How does a small helical protein grip a surface made largely of leucine, isoleucine and aromatic rings? It has to cover those oily groups closely while accommodating the tyrosine hydroxyls and charged lysine among them. That is the problem posed by our target, a HicB-like antitoxin domain-containing protein from unclassified Bacteroidales.

Target sequence: MEKVLVEISYTGNNYCAHAPVLQGCVSTGTTLDEMKENIAEAIAFHVEGSLKDNDPVPDVFKGEYELEFKLSVEALLNTYSDILTKTAYTGLPISM

Starting 88-residue minibinder: SALKPLLEPLKPIFELIEFFSDEEKRIVAKFLLMALEMFYGEIERMDPEFAEKVRIGLENIDKMSSEEVENGLREIEDFRKEMLRAMN

Computed backbone of the complex, before any changes:
Amino acid sequence: MEKVLVEISYTGNNYCAHAPVLQGCVSTGTTLDEMKENIAEAIAFHVEGSLKDNDPVPDVFKGEYELEFKLSVEALLNTYSDILTKTAYTGLPISM
Amino acid sequence: SALKPLLEPLKPIFELIEFFSDEEKRIVAKFLLMALEMFYGEIERMDPEFAEKVRIGLENIDKMSSEEVENGLREIEDFRKEMLRAMN
């Protein structure tokens, strides 16, 4: 079974995904499951459109494939570093 | 309490852990322990047993096995769920 790389990220509000093998193939979701569904649909739409236009598609799409999700831990922790810095700085009430 | 705004945004990090390697899980665990340390006094007052786990984890995270790191992440997730439930 061929694997299609999907790079995911978290912005602090949404999950984002893109498939590097397909230029401009991106999606988002407010939940992880929603994002997974949306990127699968975006990939299918992109491939279908390419086939209709007689544009080449990457070989991985010529048979059965599954999505392989990856994210950068560094990018994720950078997102959280900003959130947690704000919490440590401003999230504590003034003591009485 | 400052624990609620610390813990609430953490749900996505636990949902995304399944995508990390063992080394990446260690990096995440260390990050979370450092964040919890910023609120150590409040954690100790609410759950002294877990506070002790945070202290021990910070000391030993670089030497822990992959299984110990995964168990530690689950314990942090359980603490988050317990504390948020108690604050409702």

Every structure and binding effect here is computed and would need confirming by experiment. Each mutant is made from, and compared with, the best design so far, called the baseline. Residues belong to the binder unless identified as the target's.

## Ala2 and Leu16

Is Ala2→Met with Leu16→Lys an upgrade?

Prediction: No, a large downgrade.

In the first helix, Ala2 touches target Leu92, and Leu16 nestles among target Tyr15, Leu32, Leu71 and Leu76. The mutant cannot be placed reliably on the target. Burying lysine's charge is a plausible cause, though either mutation could contribute.

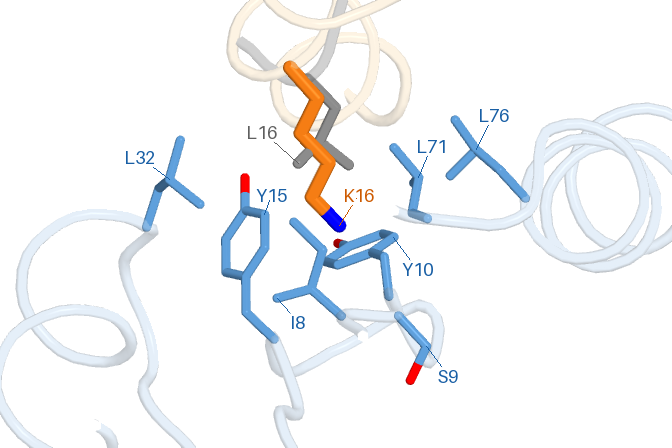
Leu16→Lys overlaid on the baseline pose, with the old side chain gray, the new one orange and target residues, including Tyr15, Leu32, Leu71 and Leu76, blue. Dashes in these pictures mark polar contacts in a single prediction; the text follows the consensus of the predictions, so the two can differ.

## Leu6 and Leu10

What is the verdict on Leu6→Val with Leu10→Gly?

Prediction: Strongly detrimental.

Leu6 rests against target Leu84 and Leu10 against target Tyr80; after mutation, no dependable arrangement emerges. Both side chains shrink, and glycine may also destabilize the helix.

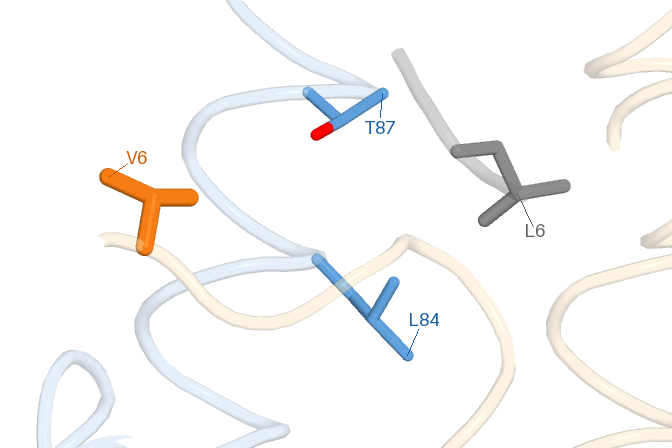
Leu6→Val overlaid on the baseline pose, beside target Leu84 and Thr87.

## Leu16

Does Leu16→Arg make the binder bind better?

Prediction: No, it binds far worse.

This mutation alone leaves the binding mode uncertain. Leucine's largely nonpolar pocket probably cannot accommodate a long, charged side chain, which also fits the lysine result.

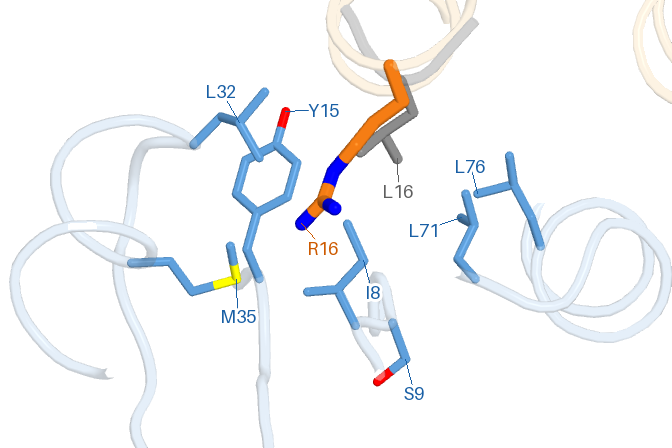
Leu16→Arg overlaid on the baseline pose, among target Tyr15, Leu32, Leu71 and Leu76.

## Glu15 and Glu24

What does Glu15→Val with Glu24→Asp do to binding?

Prediction: It strengthens binding.

Glu15's hydrogen bond to target Tyr15 gives way to valine packing against that ring and target Leu32. In the second helix, Asp24 keeps the contact with target Val73. Val28 gains target Leu77, while Leu16 loses target Leu32. Better nonpolar coverage may explain the gain, but neither mutation is isolated. Both enter the baseline.

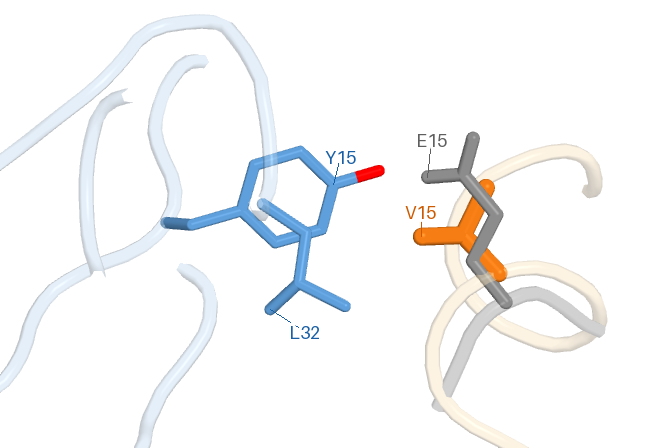
Glu15→Val beside target Tyr15 and Leu32.

## Pro9

Would you expect Pro9→Gln to loosen the binder's hold?

Prediction: No, it tightens it.

Either residue touches target Ile83 and hydrogen-bonds through its backbone to target Tyr80, so contacts do not explain the improvement. Glutamine may favor the helix by supplying the backbone NH that proline lacks. Gln9 is carried forward.

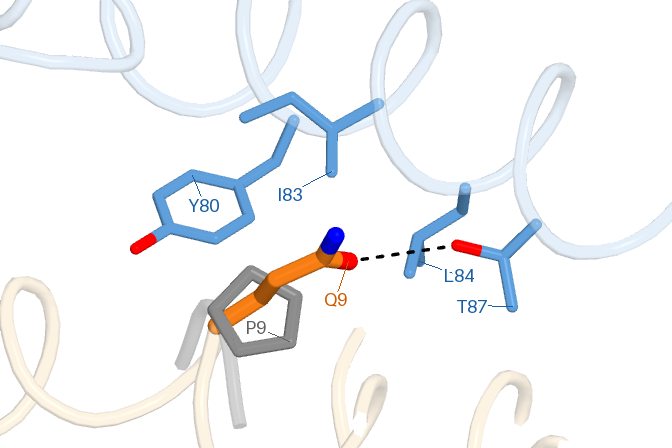
Pro9→Gln near target Tyr80, Ile83 and Thr87.

## Pro12 and Phe19

Does Pro12→Tyr with Phe19→Ile make this a weaker binder?

Prediction: Yes, much weaker.

Pro12 lies against target Tyr10 and Tyr15, and Phe19 against target Ile8, Leu32 and Phe69. The mutant yields no convincing complex. Tyrosine might crowd the first site, or isoleucine underfill the second.

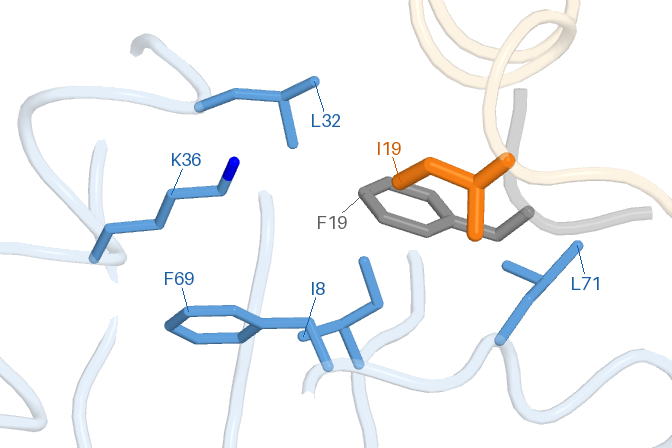
Phe19→Ile among target Ile8, Leu32 and Phe69.

## Glu37 and Gly41

Is Glu37→Arg with Gly41→Pro an upgrade?

Prediction: No, more of a sideways step.

Neither second-helix position touches the target consistently, before or after, which may explain why such drastic chemistry matters little. Leu6 loses its contact with target Leu84 at no evident cost. The baseline stays.

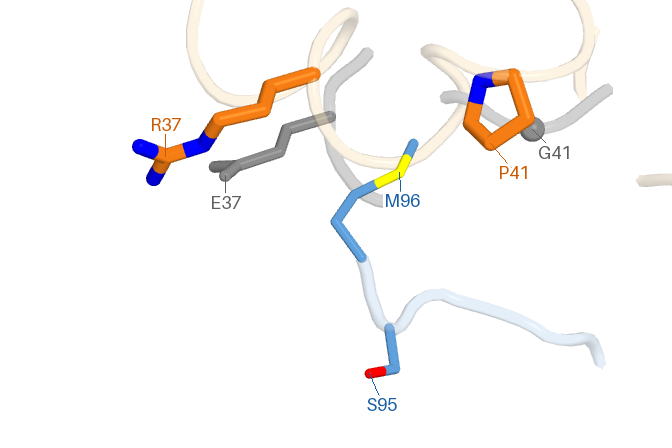
Gly41→Pro and Glu37→Arg, shown with target Ser95 and Met96.

## Ile13 and Glu37

What is the verdict on Ile13→Phe with Glu37→Pro?

Prediction: Highly detrimental.

Ile13 touches target Tyr80; phenylalanine also reaches target Leu76 and Leu77, while Val28 loses target Leu77. Position 37 still has no lasting contact. The ring may crowd the interface, or proline may distort the second helix.

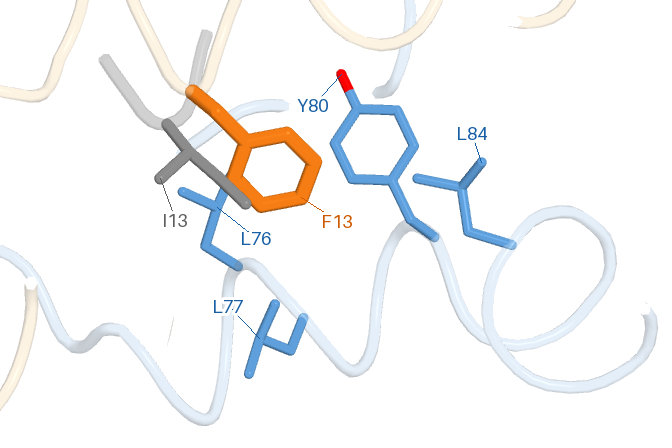
Ile13→Phe beside target Leu76, Leu77 and Tyr80.

## Phe39 and Tyr40

Does Phe39→Pro with Tyr40→Glu improve binding?

Prediction: No, binding stays about the same.

These second-helix positions lack steady target contacts in either design. Elsewhere, Pro12 gains target Tyr80, Phe31 and Met34 gain target Met96, and Met38 loses target Ala88. The reshuffling brings no clear advantage, and neither mutation is kept.

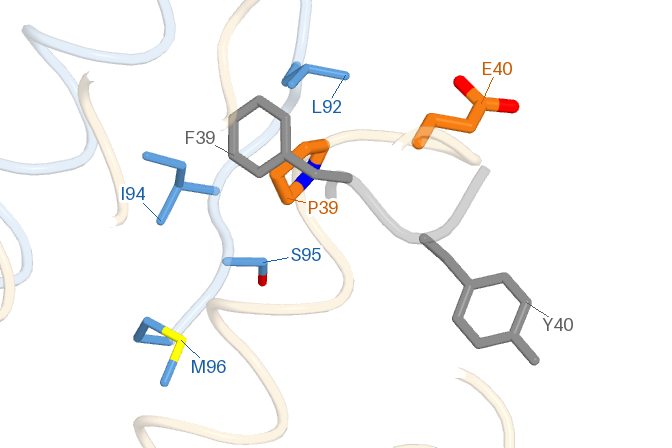
Phe39→Pro and Tyr40→Glu, shown with target Leu92, Ile94 and Met96.

## Ala2 and Asp24

What does Ala2→Tyr with Asp24→Trp do to binding?

Prediction: It weakens binding sharply.

Ala2 only grazes target Thr87 and Thr90, whereas tyrosine lies against target Gly91, Leu92 and Pro93. Trp24 retains target Val73 and adds target Glu74 and Leu77, and Phe19 gains target Leu71. Added contacts do not explain a loss; perhaps the bulky rings fit only with strain.

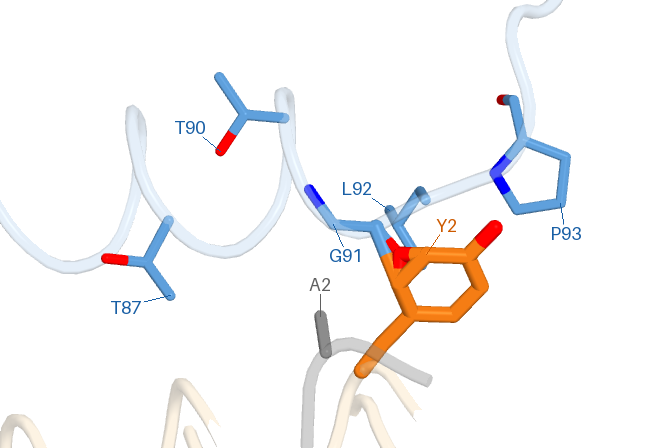
Ala2→Tyr near target Gly91, Leu92 and Pro93.

## Leu6 and Phe19

Would you expect Leu6→Ile with Phe19→Tyr to loosen the hold?

Prediction: No, it tightens it.

Ile6 keeps target Leu84 and adds target Thr87. Tyr19 preserves the ring's packing and hydrogen-bonds to target Lys36, which loses its salt bridge with Glu18. Gln9 gains target Thr87 and Leu10 gains target Leu84, while Met38 leaves target Ala88. Closer packing, the new hydrogen bond or both could be responsible. Both mutations join the baseline.

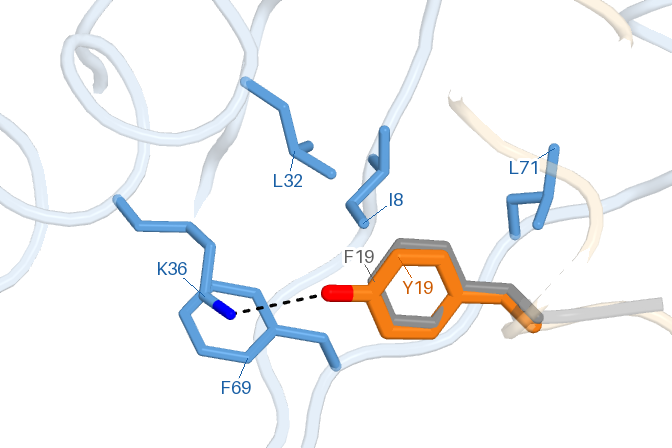
Phe19→Tyr among target Ile8, Leu32, Lys36 and Phe69.

## Val15 and Asp24

Does Val15→Ala with Asp24→His make this a weaker binder?

Prediction: Yes, far weaker.

Alanine keeps target Tyr15 but no longer reaches target Leu32, while His24 still touches target Val73. Leu16 trades target Leu76 for target Ile8, Ala35 gains target Leu84, and Gln9 and Leu10 lose their recently added packing. The first helix may sit less snugly, though histidine could share the blame.

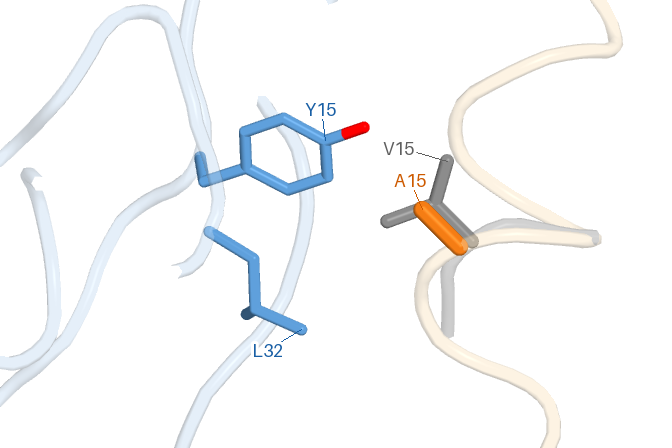
Val15→Ala beside target Tyr15 and Leu32.

## Tyr19 and Ala35

Is Tyr19→Phe with Ala35→Glu an upgrade?

Prediction: No, it comes out about even.

The ring's packing survives, and the hydrogen bond to target Lys36 is replaced by Glu18's returning salt bridge, which may compensate. Glu35 leans on target Leu84, which alanine only brushes. Gln9 loses a hydrogen bond to target Thr87, and Leu10 loses target Tyr80. The baseline stands.

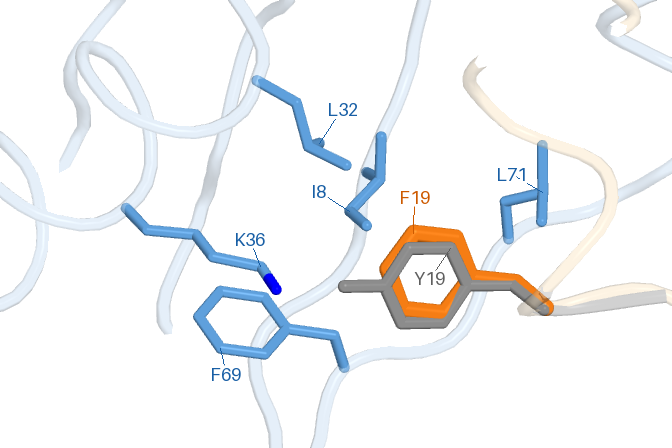
Tyr19→Phe among target Ile8, Leu32, Lys36 and Phe69.

## Pro12 and Phe31

What is the verdict on Pro12→Asn with Phe31→Leu?

Prediction: Severely detrimental.

Pro12 meets target Tyr10 and Tyr15, while Phe31 spans target Leu77, Tyr80, Ser81 and Leu84. The mutant has no trustworthy placement. Polar asparagine may suit the tyrosine rings poorly, and leucine may cover too little surface. Both pairs replacing Pro12 fare badly, although neither isolates it.

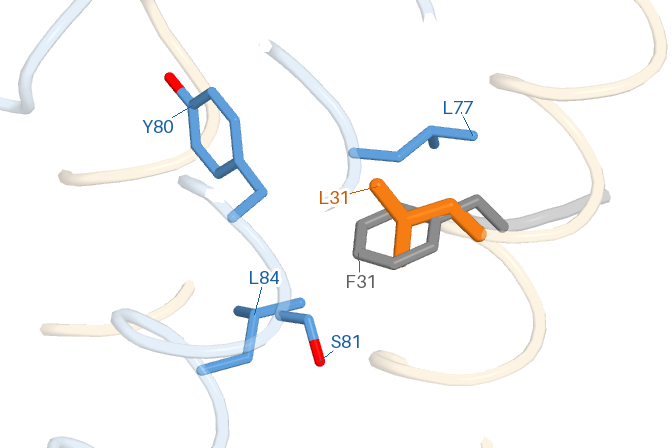
Phe31→Leu beside target Leu77, Tyr80, Ser81 and Leu84.

## Ile27

Does Ile27→Thr make the binder bind better?

Prediction: No, binding is essentially unchanged.

Ile27 skims target Val73 and Leu77 from the second helix, and threonine skims only the latter. Such a peripheral position probably has little packing to lose. The baseline keeps isoleucine.

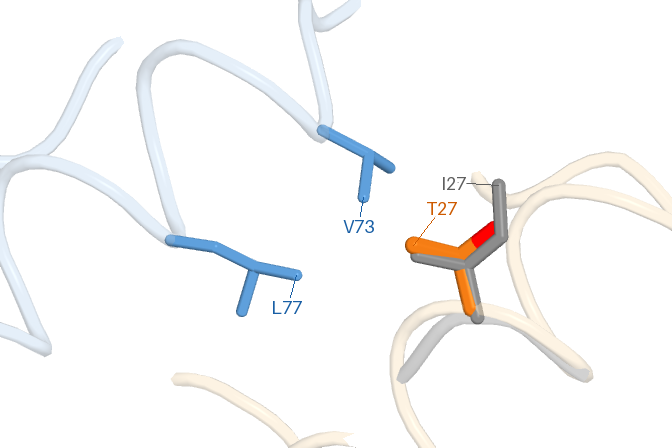
Ile27→Thr near target Val73 and Leu77.

## Ile6

What does Ile6→Val do to binding?

Prediction: Nothing notable; binding holds steady.

Both branched side chains reach target Leu84 and Thr87, and Ile6 stays. This tolerance points toward Leu10→Gly as the trouble in the earlier pairing with Leu6→Val, although the baseline has since changed.

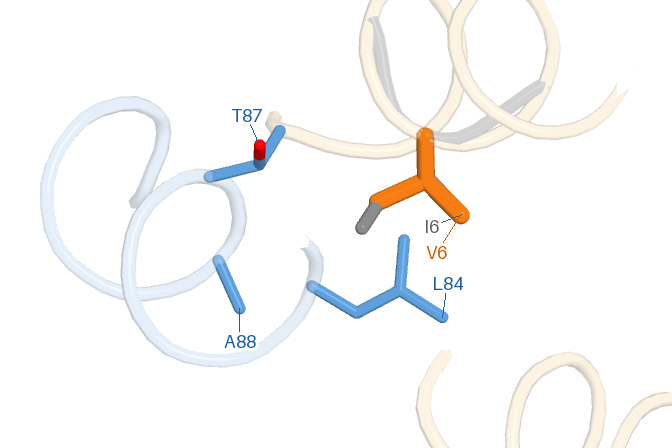
Ile6→Val beside target Leu84, Thr87 and Ala88.

## What this target wants

The best design combines Leu6→Ile, Pro9→Gln, Glu15→Val, Phe19→Tyr and Glu24→Asp. It is predicted to bind far better than the start, with a confidently modelled interface.

Its sequence: SALKPILEQLKPIFVLIEYFSDEDKRIVAKFLLMALEMFYGEIERMDPEFAEKVRIGLENIDKMSSEEVENGLREIEDFRKEMLRAMN

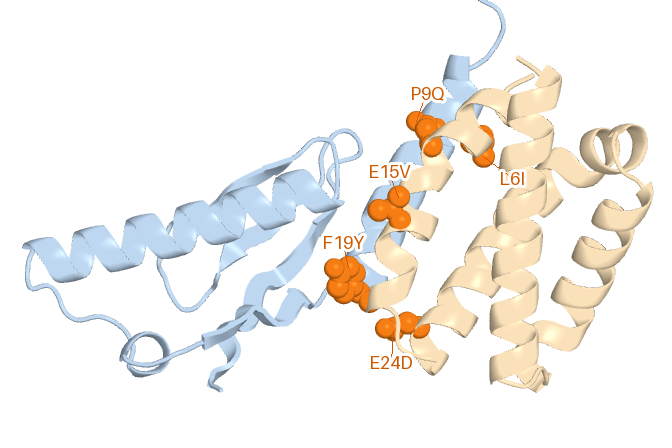
The final complex, with the target pale blue, the binder pale orange and side chains that differ from the start as orange spheres.

The predictions favor a closely fitted nonpolar face. Isoleucine or valine at position 6, Leu10, Ile13, Val28 and Phe31 cover the target's surface from Leu77 to Thr87, with glutamine preferred over proline at position 9. Pro12, Val15 and Leu16 surround target Tyr15, and Phe20, in the loop, covers target Leu71, Val73 and Leu76. Position 19 appears to want an aromatic ring, with either its hydroxyl or Glu18 partnering target Lys36. Positions 27, 35 and 39 to 41 look more forgiving.

The clearest thing to avoid is positive charge at position 16. Paired mutations also caution against replacing Pro12, shrinking positions 10, 15 or 31, and placing bulky rings at 2, 13 or 24. In these models, a side chain's fit counts for more than how many target residues it touches.